The target was an RNase H type-1 domain-containing protein from Acereae.

Target sequence: MVRRAFRSTKSSVNGCRRKRVVQANCDIAIDKVNGKIGFGIIIRNCKRELMASCSQQVLANFSLKSAKFTAVCKSIIFSCDCGLILCSFEVDDANIVRWIANGDLRESDNGSVLEDIDSLVAKLGGVSFCHTNRVANRVAKGLANFALKCDDNTFWMEEVSSCVSDTVIG

Starting minibinder sequence: MRLERLEKMFLQFAKRYGFSEEELKEIEKSFEEMIEAKEKGKKIRKLFKKLVKKMAKQLEEKGKPKAAKKVERWEDNFVD

Computed backbone of the complex, before any changes:
């Protein structure tokens, strides 16, 4: 338990040193009225250049906490599906970092999704989770909001200024 | 890894930057070769690098150097 993702992962400062690794940001948007959750995911290389991004919609009523954990799962799966080795996550919510590290939460209602994260992280050989620059997470938030408007999963290899407005400009 | 998703992403990108039907068919053929190689347990990284280099060159020839750089980012980051 003491050896959760925090202790087994690289330092945030050096999380994406190798040219062959990437880093991710993700965020969510909730439309309770229509029972929709939008997920926004951004993958960047060590130079912080955008490699891939996506928006995904789910028809569900997840709790805020559960939706955030699901976004982490979706981000790891997306990176793997693209053939990109994720080494680090940048999050703007320090609670996500604490919750993933806390072994006791595997006994909670979120235990199943946290164990999924553990399994995905173990398969990668470890992933560091860092508190991050809010500018990068604003782009992920914009994609999550866009996902509420579009029921198809959408994937890009570039900045999506026409679809997510100023959140991609940076 | 889902090569079909990568194919859709790369084709979408190429269409946006004015690739001809013949150029798009070349991309599709490259992905077919990679899918077949993967089914036989073969590594595909060299095939993928070849595709990326060709697309980047085509984008440069089309006067789209910024788009070429976006494709070139995949040359060193892709792992099969």
């Amino acid at each position: 338990m003491v050896r959760r993702a925090f202790r087994s992962t690289k330092s945030s400062v050096n999380g994406c040193r190798r040219k062959r690794v990437v880093q991710a940001n993700c965020d969510i948007a909730i439309d309770k009225v229509n029972g929709k959750i939008g997920f926004g995911i951004i993958i960047r290389n060590c130079k912080r250049e955008l490699m891939a991004s996506c928006s995904q919609q789910v028809l569900a009523n997840f709790s805020l906490k559960s939706a955030k954990f699901t976004a982490v799962c979706k981000s790891i799966i997306f990176s793997c599906d693209c053939g990109l080795i994720l080494c680090s996550f940048e999050v703007d919510d320090a609670n996500i970092v604490r919750w993933i590290a806390n072994g006791d939460l595997r006994e909670s209602d979120n235990g199943s999704v946290l164990e999924d994260i553990d399994s995905l992280v173990a398969k990668l050989g470890g992933v560091s989770f860092c508190h991050t620059n809010r500018v990068a997470n604003r782009v992920a938030k914009g994609l999550a909001n866009f996902a509420l408007k579009c029921d198809d999963n959408t994937f890009w290899m570039e900045e999506v200024s026409s679809c997510v407005s100023d959140t991609v400009i940076g | 890894m889902r090569l079909e998703r990568l194919e859709k992403m790369f084709l979408q990108f190429a269409k946006r930057y004015g690739f001809s039907e013949e150029e798009l068919k070349e991309i599709e053929k490259s992905f077919e070769e990679m899918i077949e190689a993967k089914e036989k347990g073969k590594k595909i990284r060299k095939l993928f690098k070849k595709l990326v280099k060709k697309m980047a060159k085509q984008l440069e020839e089309k006067g789209k150097p910024k788009a070429a750089k976006k494709v070139e980012r995949w040359e060193d980051n892709f792992v099969d």

All structures and binding outcomes described here were predicted by computer, not measured.

The first candidate carried the binder mutations Q12Y+R16K+N77S, and its modelled interaction was much weaker than that of the starting design, which remained the baseline. No reliable pose was found. Originally, Q12 in the binder's helix 1 had hydrogen-bonded to the backbone of target F155, R16 had formed a salt bridge with target E158, and N77 in helix 4 had bonded to the backbone of target K19. Disturbing these polar links may have caused the drop, but their effects could not be separated.

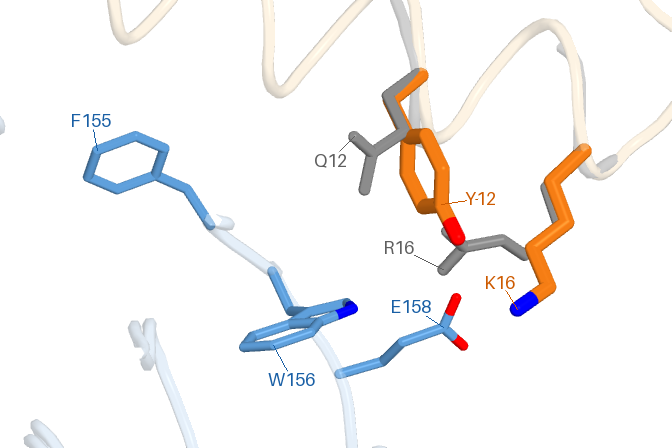
Q12Y and R16K are laid onto the baseline pose near target F155, W156 and E158, with old side chains gray, new ones orange and target residues blue. Here and below, any dashes link polar atoms that lie close in one sampled model; only those that persist from model to model count as bonds in the text.

W74Y+D76E+F78W+V79Q, in helix 4 and the loop after it, strengthened the modelled interaction and became the baseline. Y74 still lay against target M51, L84 and M157, giving up A52 but adding a hydrogen bond to the backbone of C82. Binder W78 bonded to that backbone too, while staying against target G83. Q79 preserved valine's contacts, and E76, like the aspartate before it, only grazed target R20. Aromatic side chains that could both pack and reach the backbone with a hydrogen bond plausibly helped, though no mutation was tested alone.

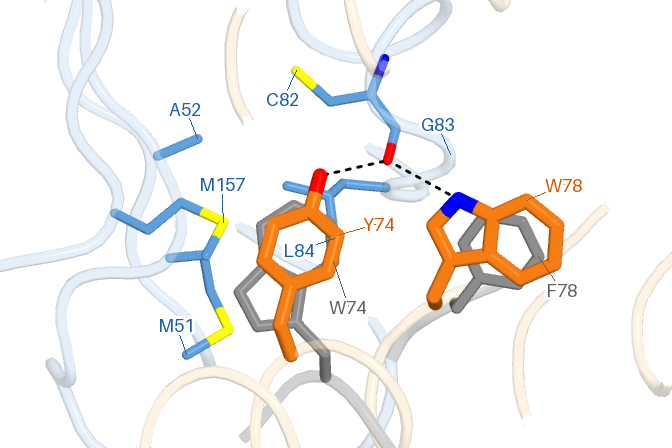
W74Y and F78W are shown with target M51, A52, C82, G83, L84 and M157.

With Q79K, the modelled interaction got weaker, so glutamine stayed. Both residues at this loop position rested on target I85 and made a backbone-to-backbone hydrogen bond with target G83, leaving the contacts no help as an explanation. An added positive charge near target R20 was one possible cause.

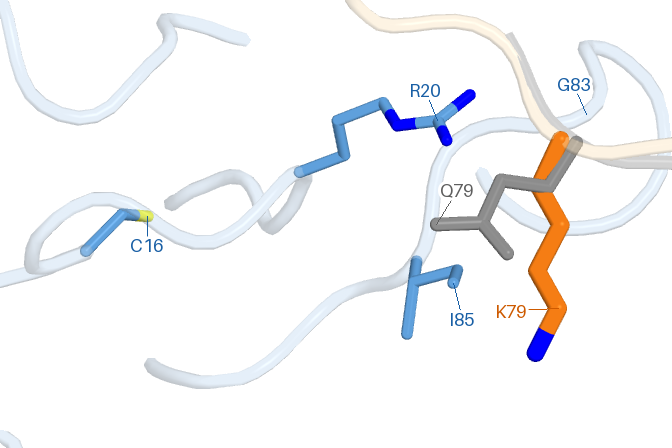
Q79K is shown with target C16, R20, G83 and I85.

R2K+L6I+F13K made the modelled interaction much weaker and was dropped. The candidate could not be placed on the target with confidence. In the baseline, R2 in the opening loop had touched target D81, while in helix 1, L6 had met target C82 and F13 had covered target M157 and E158. Swapping an aromatic ring for a charged lysine beside a methionine could have spoiled the hydrophobic packing, although the other mutations may have contributed.

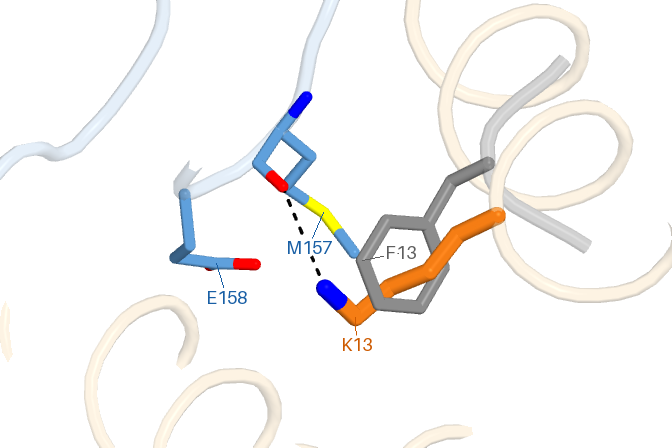
F13K is shown beside target M157 and E158.

The helix 4 mutation K70F weakened the modelled interaction, and lysine was retained. K70 had leaned on target M157, whereas phenylalanine reached target M51 and E158 as well. Elsewhere, however, binder K8 lost its salt bridge with target D152 and its contact with F155. A flexible, positive side chain may have suited this acidic neighborhood better than a rigid ring. Touching more of the target did not guarantee a better prediction.

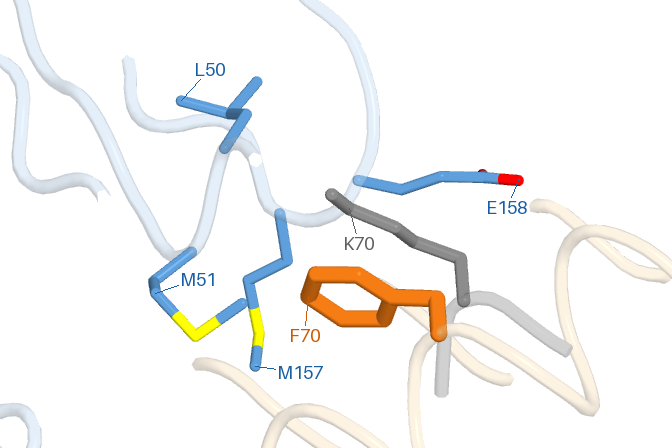
K70F is shown among target L50, M51, M157 and E158.

For R2N+E22K+N77L, the modelled interaction got stronger, and all three mutations entered the baseline. N77 had touched only target M51, but leucine extended to R20 and V22 as well. N2 remained against target D81 with a bond between their backbones, and position 22 in helix 2 had no lasting target contact before or after. Leucine's fit against nonpolar side chains and the hydrocarbon stem of an arginine was a reasonable explanation, though its effect was not isolated.

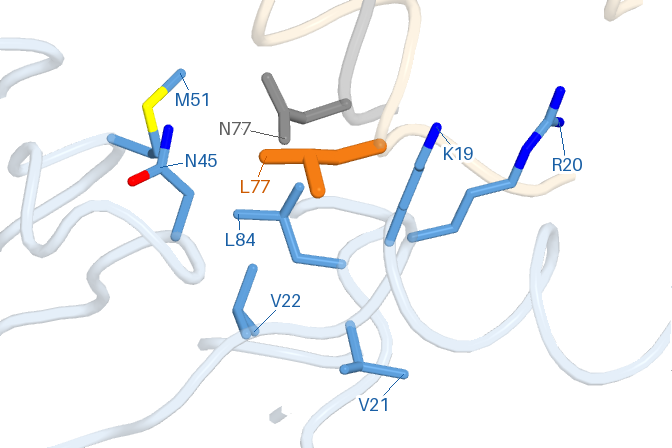
N77L is shown with target residues including K19, R20, V22 and M51.

M1Q+R45V+L77K+Q79H gave a much weaker modelled interaction and was set aside without a dependable pose. Previously, binder M1 had touched target G83, L77 had sat against target R20, V22 and M51, and Q79 had met target G83 and I85. R45 in helix 3 had made no persistent contact. Lysine at 77 would have brought a positive charge to a partly hydrophobic patch beside an arginine, a plausible mismatch, but any of the four mutations could have mattered.

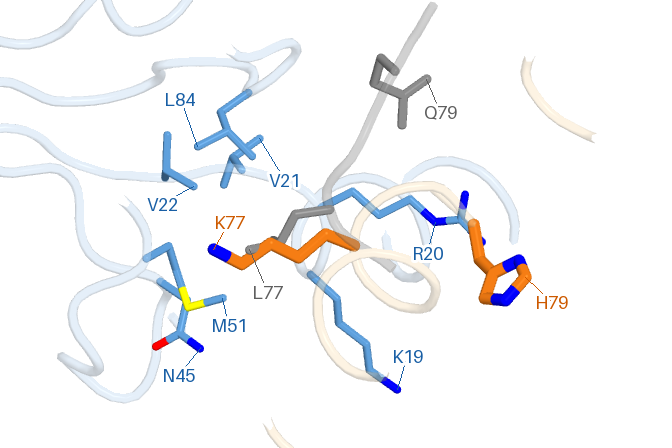
L77K and Q79H are laid onto the baseline pose with target residues including K19, R20, V22, M51 and L84.

The next candidate, M9F+Q12R+E76K+Q79I, greatly weakened the modelled interaction and left the baseline unchanged. Its placement was too uncertain to reveal new contacts. M9 in helix 1 had nestled among target C82, F155 and M157, with Q12 bonded to the F155 backbone nearby. E76 had only brushed the target, and Q79 had rested on target I85. Bulkier residues at 9 and 12 might have crowded helix 1 away from its site.

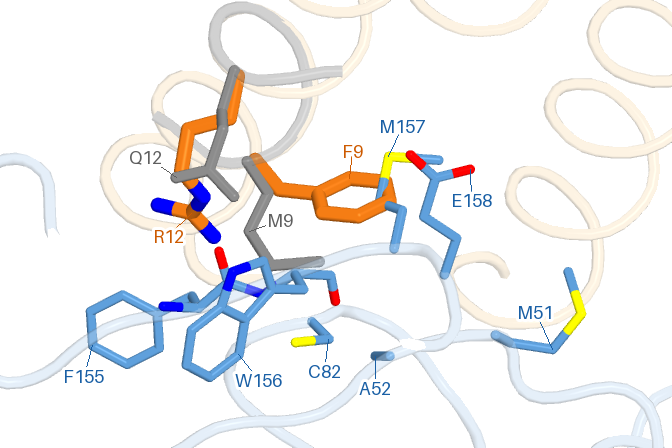
M9F and Q12R are overlaid on the baseline pose with target residues including C82, F155, W156 and M157.

M9F alone also left the modelled interaction much weaker, again with no trustworthy pose, and was rejected. This mutation was therefore sufficient for a large loss, though that did not clear its earlier companions. Methionine and phenylalanine are both hydrophobic, so shape was the likely difference: a slender, flexible chain could fit among target C82, F155 and M157 where a broad ring apparently could not.

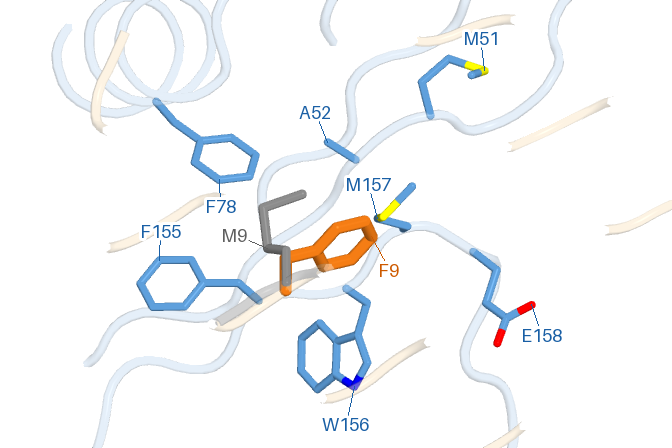
M9F is overlaid on the baseline pose with target residues including A52, F78, F155 and M157.

R5E, in helix 1, sharply weakened the modelled interaction and was not kept. Arginine had lain against target F78, D81 and F155 and formed a salt bridge with D81. No convincing pose emerged for glutamate, but it would probably have repelled the aspartate while offering less nonpolar surface to the two rings.

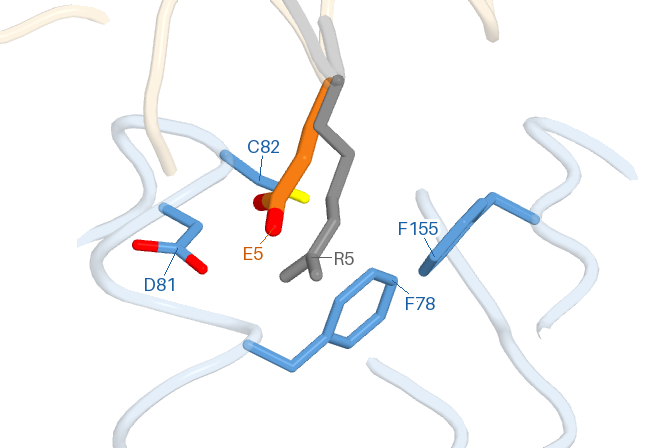
R5E is laid onto the baseline pose beside target F78, D81, C82 and F155.

With R5M+E76S+Q79M, the modelled interaction became weaker, and the baseline held. M5 lost the salt bridge but kept arginine's packing partners and added target C82, while position 76 stayed at the margin. M79 no longer held the backbone bond to target G83 or the contact with I85, and binder L6 and M9 both came away from target C82. Those losses could have explained the result without methionine at 5 being harmful in itself.

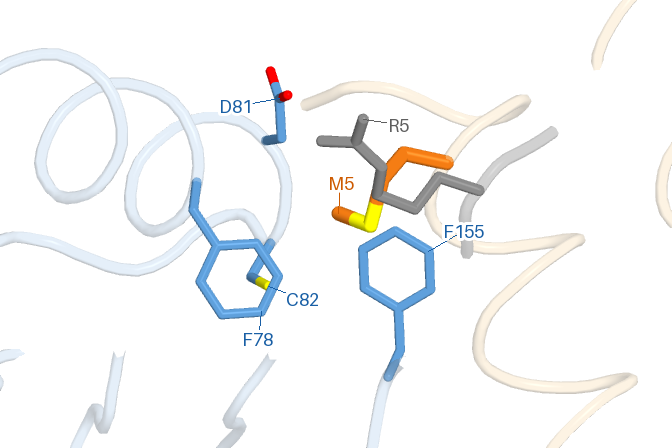
R5M is shown with target F78, D81, C82 and F155.

R45Q, in helix 3, produced a much weaker modelled interaction, so arginine remained. Neither residue touched the target consistently. Elsewhere, binder K70 lost a hydrogen bond to the backbone of target M157, while binder K8 regained its salt bridge with target D152. These shifts did not explain so large a drop.

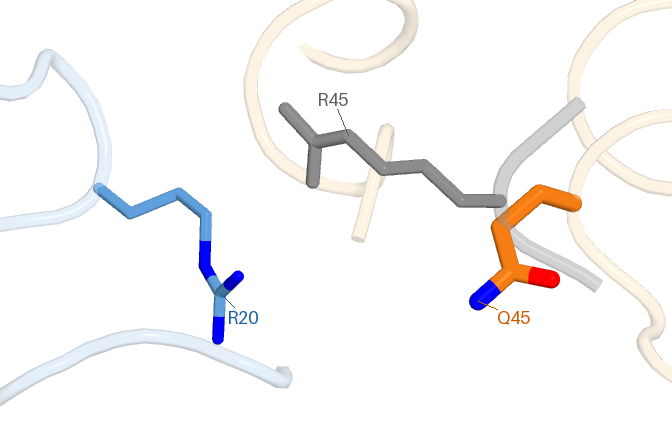
R45Q is shown with target R20.

R5L made the modelled interaction stronger and was carried into the baseline. Leucine kept the packing against target F78, D81 and F155 without the salt bridge. In helix 4, K70 gained a salt bridge with target E159, and R73 gained contact with target M51. A positive charge at position 5 was thus dispensable. Read alongside R5E, this suggested that the site favored nonpolar contact with the two rings and tolerated a negative charge poorly.

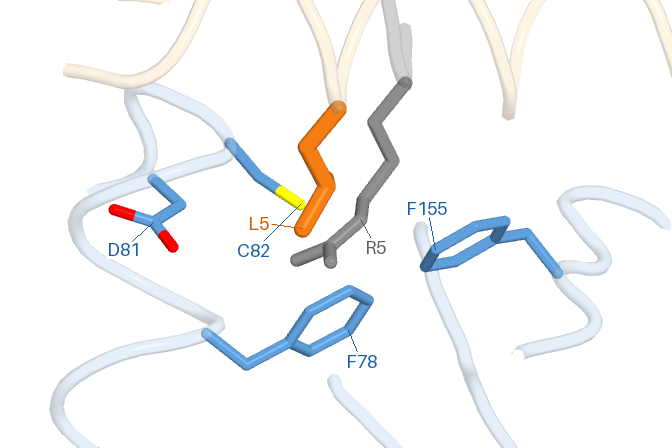
R5L is shown beside target F78, D81, C82 and F155.

After L5Y+L6I+R73Y+E76N, the modelled interaction was far weaker, and the set was discarded. Y5 lost contact with target F78. Y73 touched only target N45, giving up arginine's salt bridge with E49 and its packing against M51. I6 still met target C82, and N76 merely skimmed target R20. Binder Q12 and R16 also lost their hydrogen bonds to the backbone of target F155, so the damage seemed to be spread across both contacting helices.

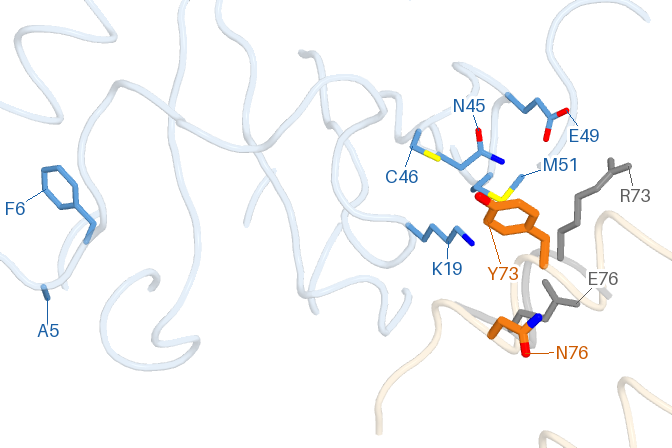
R73Y and E76N are shown with target residues including K19, N45, E49 and M51.

F13M+K70E+E72D weakened the modelled interaction and was not adopted. M13 kept phenylalanine's partners, and position 72 had no stable contact in either form. K70 had bonded to the backbone of target L50, lain along M51 and M157, and paired with E159. Glutamate instead bonded to the backbone of target E159, bringing two negative side chains close together. Binder Y74 and W78 also lost their bonds to target C82. Repulsion was a plausible contributor, consistent with the earlier preference for lysine over phenylalanine at 70.

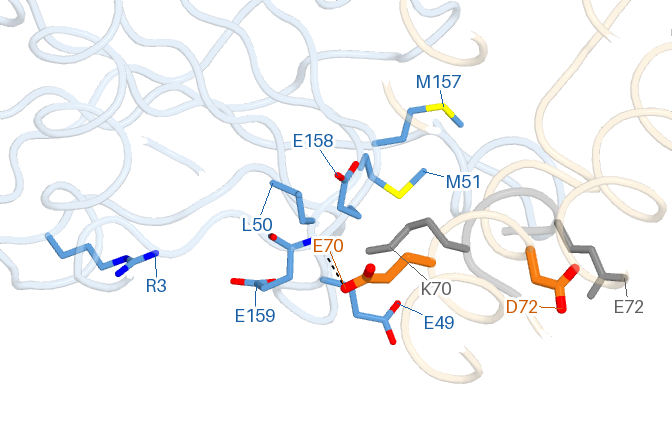
K70E and E72D are shown with target residues including L50, M51, M157, E158 and E159.

For F13L+R16W+R73S, the modelled interaction got much weaker, and the baseline stood. The candidate had no well-defined pose. F13 had covered target M157 and E158, while R16 had bonded to the backbone of target F155, touched W156 and paired with E158. R73 had paired with target E49. Removing both arginines took away partners for acidic target residues, a likely cost that could not be separated from the changes in shape.

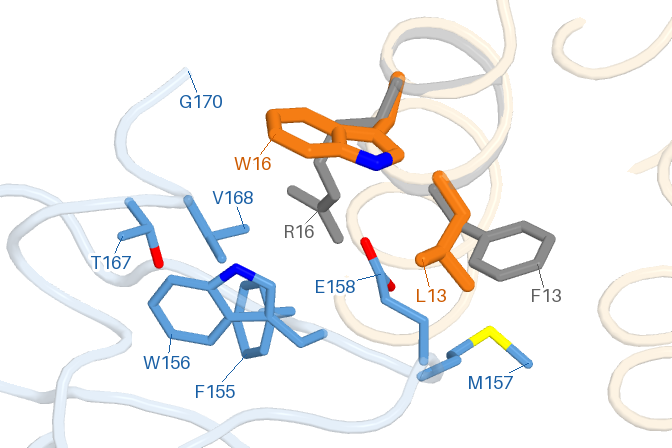
R16W and F13L are laid onto the baseline pose with target residues including F155, W156, M157 and E158.

F10Y, in helix 1, led to a weaker modelled interaction, and phenylalanine was kept. Either ring rested on target M157, although binder R73 lost its contact with target M51. The added hydroxyl may have been awkward in a nonpolar setting, but the contacts gave no clear cause.

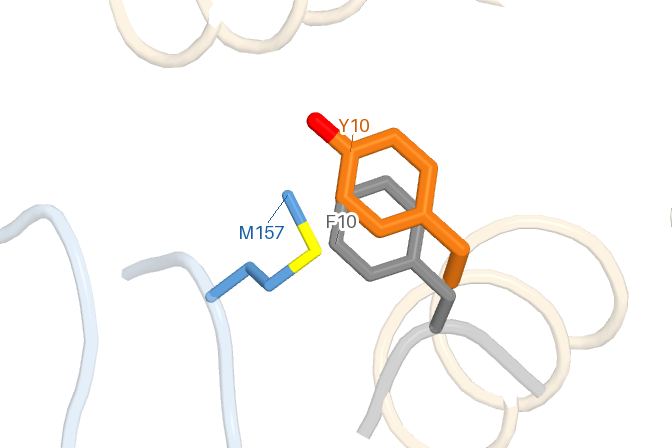
F10Y is shown next to target M157.

The best design overall was the baseline established by R5L. It carried R2N+R5L+E22K+W74Y+D76E+N77L+F78W+V79Q, its interface was predicted with confidence, and its modelled interaction was much stronger than that of the starting design.

Final sequence: MNLELLEKMFLQFAKRYGFSEKELKEIEKSFEEMIEAKEKGKKIRKLFKKLVKKMAKQLEEKGKPKAAKKVERYEELWQD

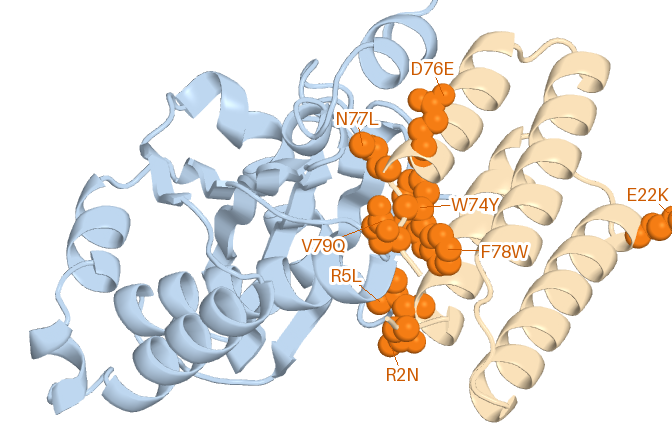
The final complex is shown with the target pale blue, the binder pale orange and the side chains that differ from the start as orange spheres.

The predictions favored a binder that covered the target's M51, F78, C82, F155 and M157 with hydrophobic side chains from helices 1 and 4. Binder L5, L6, M9, F10, F13, Y74 and L77 supplied that surface. Single mutations supported a nonpolar leucine at 5, a flexible methionine at 9 and a ring without a hydroxyl at 10, whereas Y74, L77 and W78 were favored only in combinations.

Around this core, the favored design hydrogen-bonded to the target's backbone, with binder N2 reaching D81, Q12 and R16 reaching F155, Y74 and W78 reaching C82, and Q79 reaching G83. Long positive side chains at binder positions 16, 70 and 73 met target E158, E159 and E49, respectively. The predictions argued against glutamate at 5, phenylalanine at 9 or 70, tyrosine at 10, lysine at 79 and, for no evident structural reason, glutamine at 45. Less directly, they discouraged placing charges at the packing positions 13 and 77 or removing the positive residues that faced the target's glutamates.